The target is the bacterial endoribonuclease L-PSP.

Target sequence: MKEIIATPDAPAAIGPYAQAVKVNDMIFVSGQLPYDPKSRQIITGDIGPQTEQVLLNIRSILEEGGAHLDDVVKVTIFMKNLGDFEAMNRVYELFFPNTETSTNLLPARSTVEVSRLPRDVDIEIEAIAIISRDYITPELF

Starting antibody Fv, numbered sequentially along each chain: VH: EVQLVESGGGLVQPGGSLRLSCAASGFDVSDYAIHWVRQAPGKGLEWVGAINAKRGTTNYADSVKGRFTISADTSKNTAYLQMNSLRAEDTAVYYCARDILRPGALALAYWGQGTLVTVSS VL: DIQMTQSPSSLSASVGDRVTITCRASQVVYIALAWYQQKPGKAPKLLIYAADRLQSGVPSRFSGSGSGTDFTLTISSLQPEDFATYYCQQYFSSVWTFGQGTKVEIK

All structures and effects here come from a prediction model, and real binding may differ.

VH Pro103Asp, in CDR-H3, leaves predicted binding about the same. The proline rests against the target's Leu69, Asp70, Phe96 and Leu105. Aspartate trades this packing for a hydrogen bond to the Leu69 backbone and another from its own backbone to Asp70. It also brings a negative charge close to Asp70, and VH Gly104 loses its backbone hydrogen bond to the target's Phe95. Gains and losses seem to cancel, so the starting design remains the baseline.

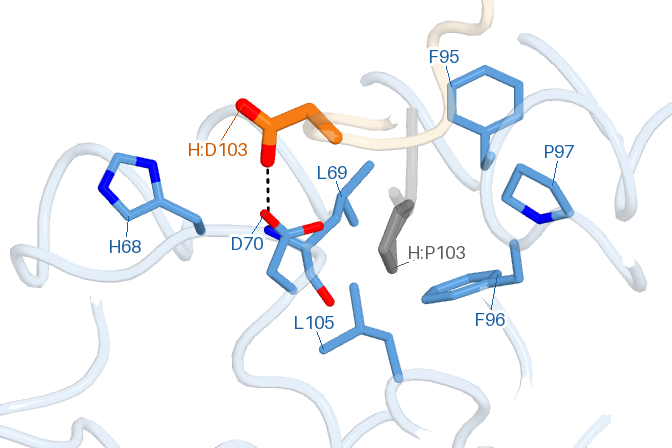
VH Pro103Asp near the target's Leu69, Asp70 and Phe96, with the old side chain gray, the new one orange and target residues blue. Dashes in these pictures mark polar contacts in a single prediction; some don't hold up in repeat predictions, and the text doesn't count them.

VH Gly104Lys is predicted to weaken binding greatly. In the baseline, this CDR-H3 glycine forms a backbone-to-backbone hydrogen bond with the target's Phe95, whereas the lysine design has no reliable bound arrangement. Glycine allows close approach and unusual backbone angles, and a long side chain may prevent either.

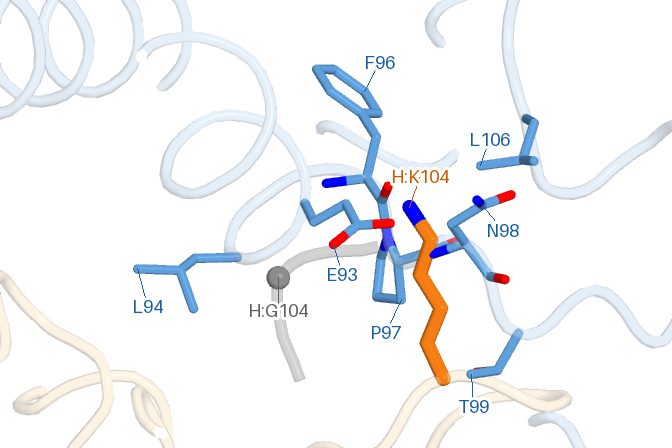
VH Gly104Lys laid onto the baseline pose, near the target's Leu94, Phe96 and Pro97.

With VL Ile31Arg, in CDR-L1, computed binding goes down sharply. The isoleucine lies against the target's Phe95 while its backbone hydrogen-bonds to Glu52. With arginine, the antibody cannot be placed with confidence. A long, charged side chain is probably a poor substitute for a compact hydrophobic one against an aromatic ring, even with an acidic residue nearby.

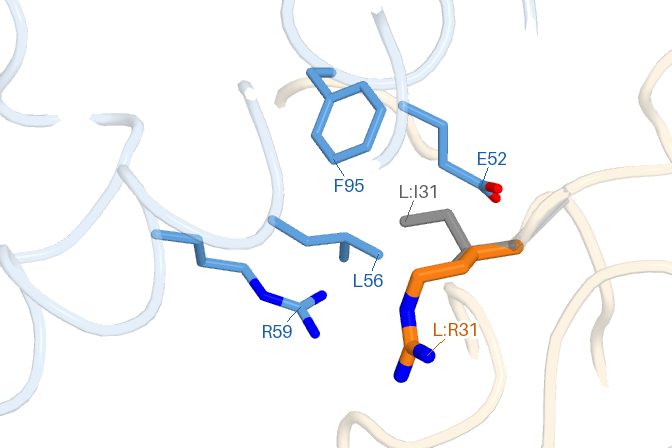
VL Ile31Arg laid onto the baseline pose, near the target's Glu52, Arg59 and Phe95.

The VH Pro103Ile design is predicted to bind far more weakly. No dependable complex emerges to replace the one in which proline meets the target's Leu69, Asp70, Phe96 and Leu105. Since aspartate is tolerated here, neither the ring nor hydrophobicity appears essential. Isoleucine branches next to the backbone, which may disfavor the turn this loop needs.

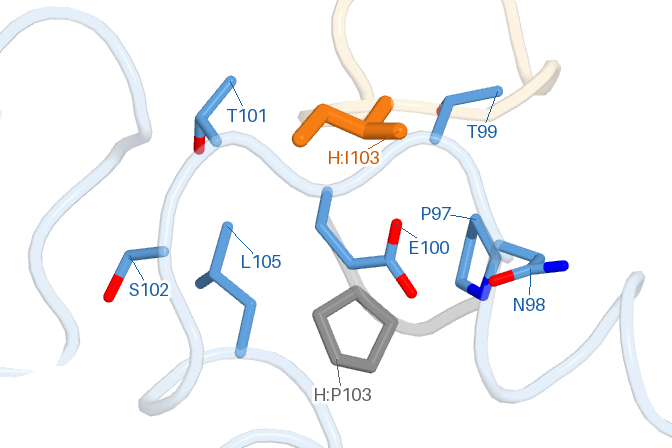
VH Pro103Ile laid onto the baseline pose, near the target's Pro97, Thr99 and Leu105.

VH Arg102Asn brings a large drop in computed binding. This CDR-H3 arginine forms a salt bridge with the target's Asp70, and with asparagine the binding mode becomes uncertain. Short and neutral, asparagine offers neither the reach nor the charge for that pairing, which may explain the loss.

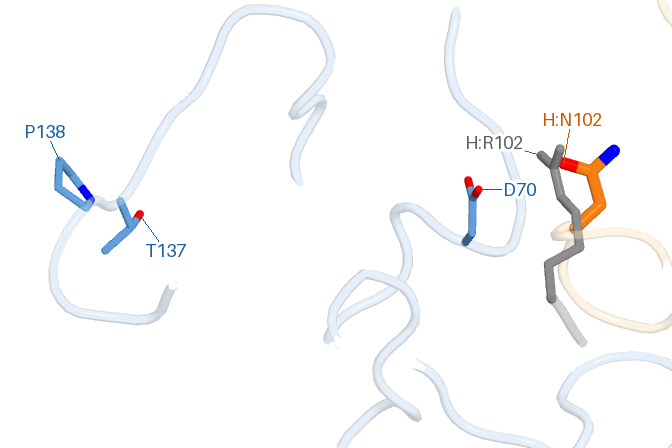
VH Arg102Asn with the target's Asp70, Thr137 and Pro138.

VH Leu106Lys, also in CDR-H3, is predicted to strengthen binding. Leucine sits against the target's Pro97, which lysine only brushes, so the new contacts arise elsewhere. VH Arg55 in CDR-H2 gains a hydrogen bond and packing with the target's Asn98, and VH Gly104 adds a backbone hydrogen bond to Leu94. The flexible lysine may let the loops settle better, and its charge may suit a target loop that carries Glu100. This design becomes the baseline.

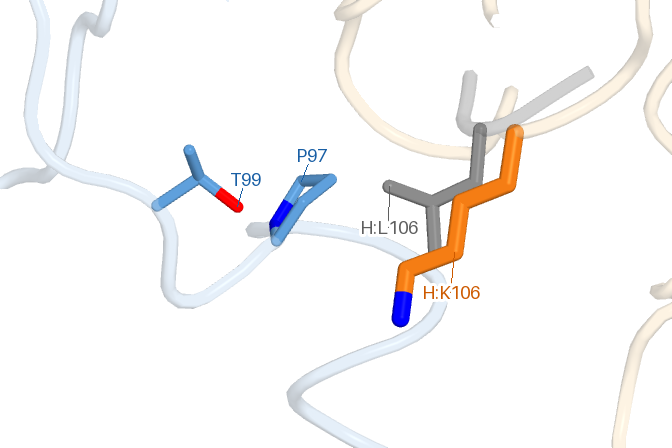
VH Leu106Lys beside the target's Pro97 and Thr99.

Computed binding goes down with VH Arg102Gln. In the new baseline, the arginine only grazes the target's Asp70 and Pro97, and glutamine keeps just the light contact with Pro97. VH Leu101 gains packing against the target's Thr101, but VH Arg55 loses its hydrogen bond and packing with Asn98. A positive charge near Asp70 may help even without a close salt bridge.

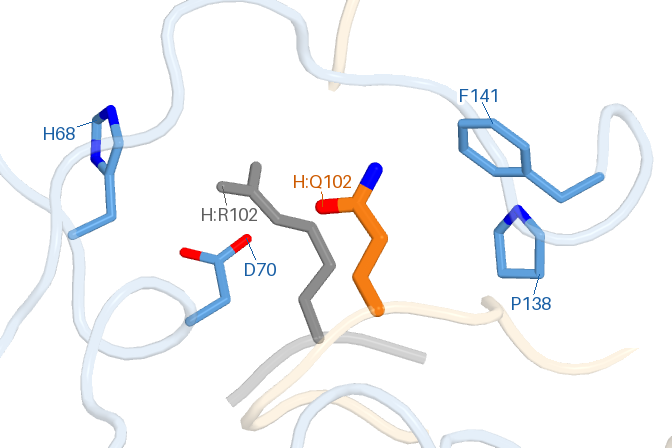
VH Arg102Gln with the target's His68, Asp70 and Pro138.

Made alongside VH Lys106, VH Gly104Lys is again predicted to weaken binding severely. The glycine backbone now hydrogen-bonds to the target's Leu94 and Phe95, and lysine leaves no trustworthy pose. The same result in this background suggests a constraint local to the position.

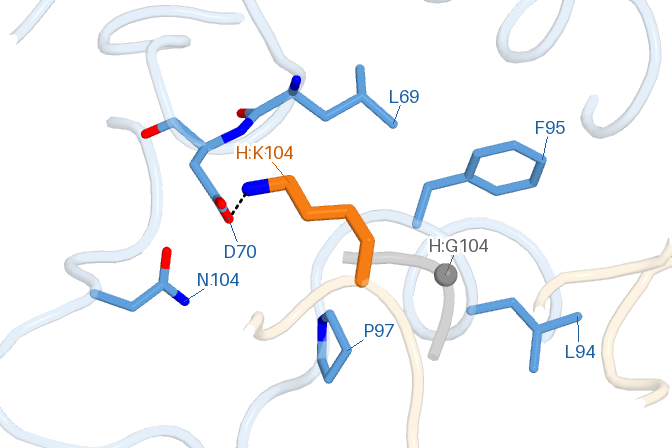
VH Gly104Lys with the target's Leu94, Phe95 and Pro97.

VH Gly104Phe yields a design predicted to bind much more weakly. The baseline's backbone pairing with the target's Leu94 and Phe95 gives way to an uncertain placement. Because an aromatic ring fares as poorly as a charged chain, the likely problem is bulk or lost backbone freedom rather than charge.

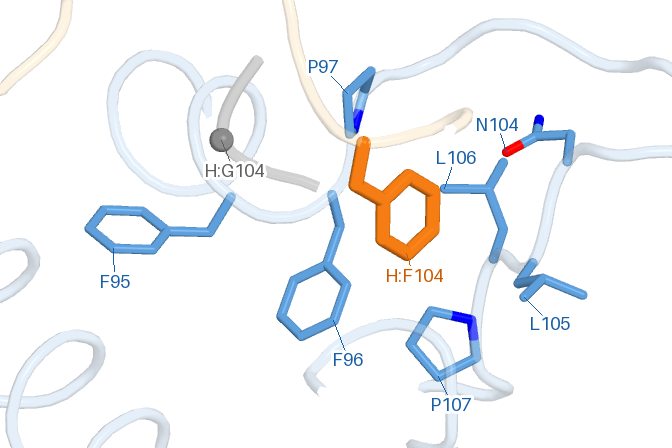
VH Gly104Phe laid onto the baseline pose, near the target's Phe95, Phe96 and Pro97.

With VL Ala32Pro, computed binding falls steeply. The alanine's methyl group nestles against the target's Leu94, while the proline design finds no convincing position. Proline is also nonpolar, but it restricts the backbone and removes an amide hydrogen. It may therefore distort CDR-L1, where VL Tyr30 and Ile31 also contact the target.

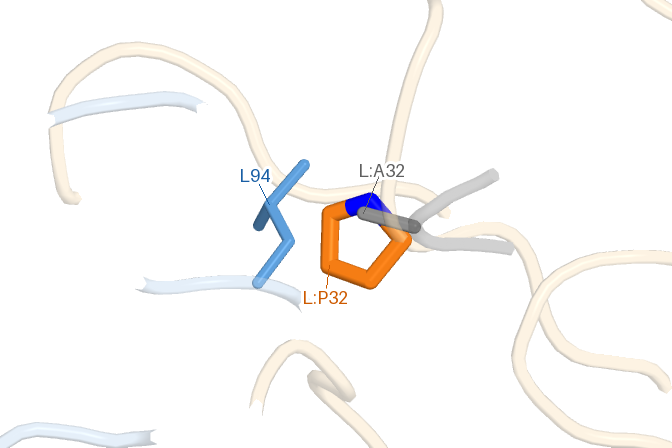
VL Ala32Pro laid onto the baseline pose, beside the target's Leu94.

VH Arg102Leu is predicted to weaken binding. In place of arginine's light contacts with the target's Asp70 and Pro97, leucine skims Pro97 and Leu140, and the antibody shifts on the target. VH Arg55 lets go of Asn98, and VH Leu101 no longer packs against Thr99. Like asparagine and glutamine, leucine is uncharged, which supports the idea that this position benefits from a basic side chain.

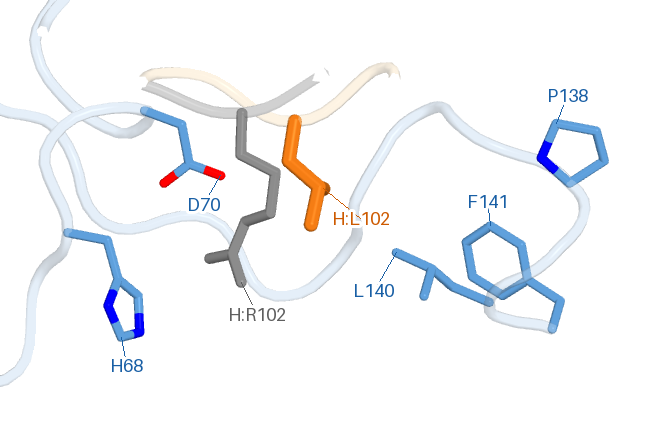
VH Arg102Leu with the target's Asp70, Pro138 and Leu140.

The VH Tyr32Glu design, altered in CDR-H1, is predicted to bind more weakly. Tyrosine makes only glancing contact with the target's Thr103, whereas glutamate packs against Thr101. However, VH Asp31 loses its own packing on Thr101, and VH Arg55 loses its contacts with Asn98. The new contact seems merely to displace an existing one, and another acid may be unwelcome on a target loop bearing Glu100.

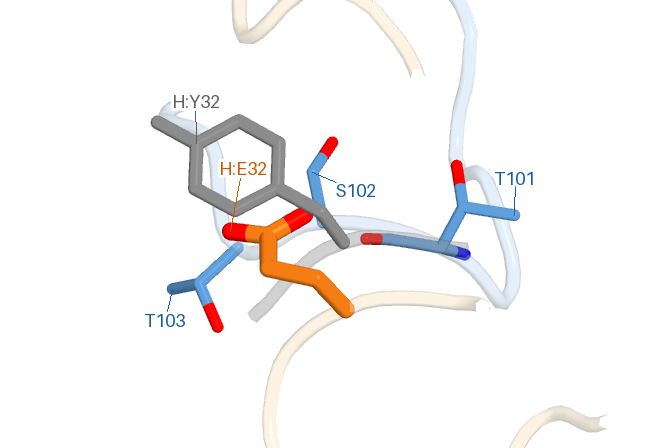
VH Tyr32Glu with the target's Thr101, Ser102 and Thr103.

Computed binding goes up with VL Ala51Lys, in CDR-L2. Alanine has no consistent contact with the target, but lysine reaches the helical residue Leu56 and packs against it, presumably through its hydrocarbon stem. VL Ile31 also gains packing with the target's Glu52 and Leu94. VH Arg55 loses its hydrogen bond and packing with Asn98, so these are evidently not required for a predicted improvement. A closer fit of VL against the helices probably outweighs their loss. The change joins VH Leu106Lys in the baseline.

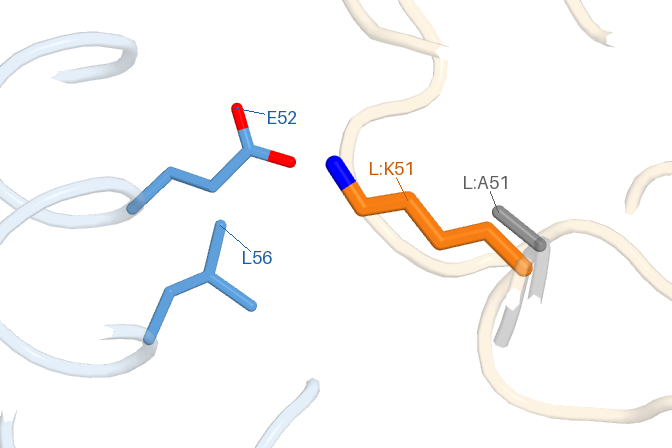
VL Ala51Lys beside the target's Glu52 and Leu56.

VH Arg102Lys makes little difference to computed binding. In this baseline the arginine forms a salt bridge with the target's Asp70, while lysine only lightly touches Pro97. Lysine is the sole replacement tried here that keeps the positive charge, and the sole one tolerated. Charge may thus matter more than the exact salt bridge, although the backgrounds differ between these comparisons. The baseline keeps arginine.

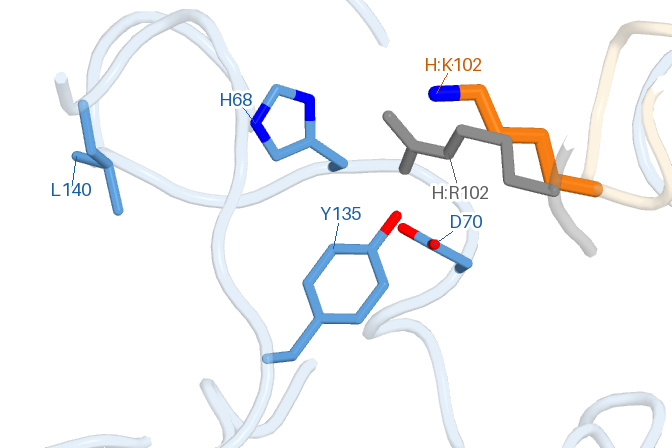
VH Arg102Lys with the target's His68, Asp70 and Leu140.

The best design is VH Leu106Lys + VL Ala51Lys. It is predicted to bind far more tightly than the starting antibody, with moderate confidence in the modelled interface.

Final sequences: VH: EVQLVESGGGLVQPGGSLRLSCAASGFDVSDYAIHWVRQAPGKGLEWVGAINAKRGTTNYADSVKGRFTISADTSKNTAYLQMNSLRAEDTAVYYCARDILRPGAKALAYWGQGTLVTVSS VL: DIQMTQSPSSLSASVGDRVTITCRASQVVYIALAWYQQKPGKAPKLLIYAKDRLQSGVPSRFSGSGSGTDFTLTISSLQPEDFATYYCQQYFSSVWTFGQGTKVEIK

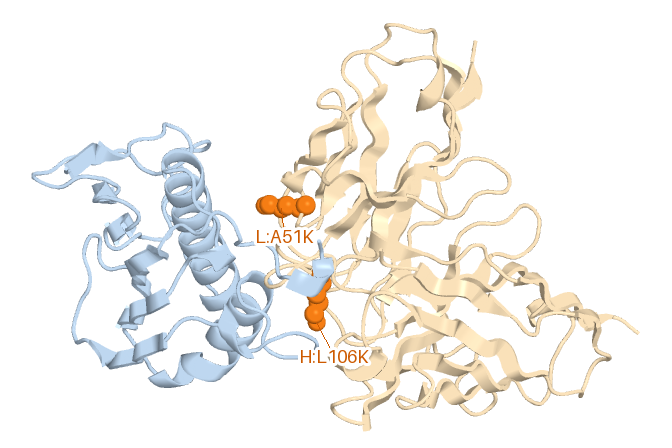
The final complex, with the target pale blue, the antibody pale orange and the changed side chains as orange spheres.

On the target's helices, the predictions favor close nonpolar packing by VL, bordered by charge pairs. VL Tyr30 covers the target's Gly48, Pro49, Glu52, Val91 and Leu94, and VL Phe92 meets Arg90 and Leu94, though neither aromatic residue was varied. Between them, the favored residues are a hydrophobic VL Ile31 against Glu52, Leu94 and Phe95, and a small VL Ala32 against Leu94. A long side chain at VL position 51, here lysine, extends the contact to Leu56. VL Asp52 and Arg53, also untested, form salt bridges with the target's Arg59 and Glu63, respectively, although VL Arg53 also lies close to the like-charged Arg59.

From VH, the predictions favor a CDR-H3 that offers positive charge to the target's acidic residues. That means arginine or lysine at position 102 near Asp70, and lysine at 106, which in the final model forms a salt bridge with Glu100, a residue that VH Asn52 also packs against. Between these charges, proline or aspartate suits VH position 103, and glycine is favored at 104, even though its backbone hydrogen bonds are not a steady feature of the final model. The changes to avoid are neutral residues at VH 102, isoleucine at VH 103, large side chains at VH 104, glutamate at VH 32, arginine at VL 31 and proline at VL 32.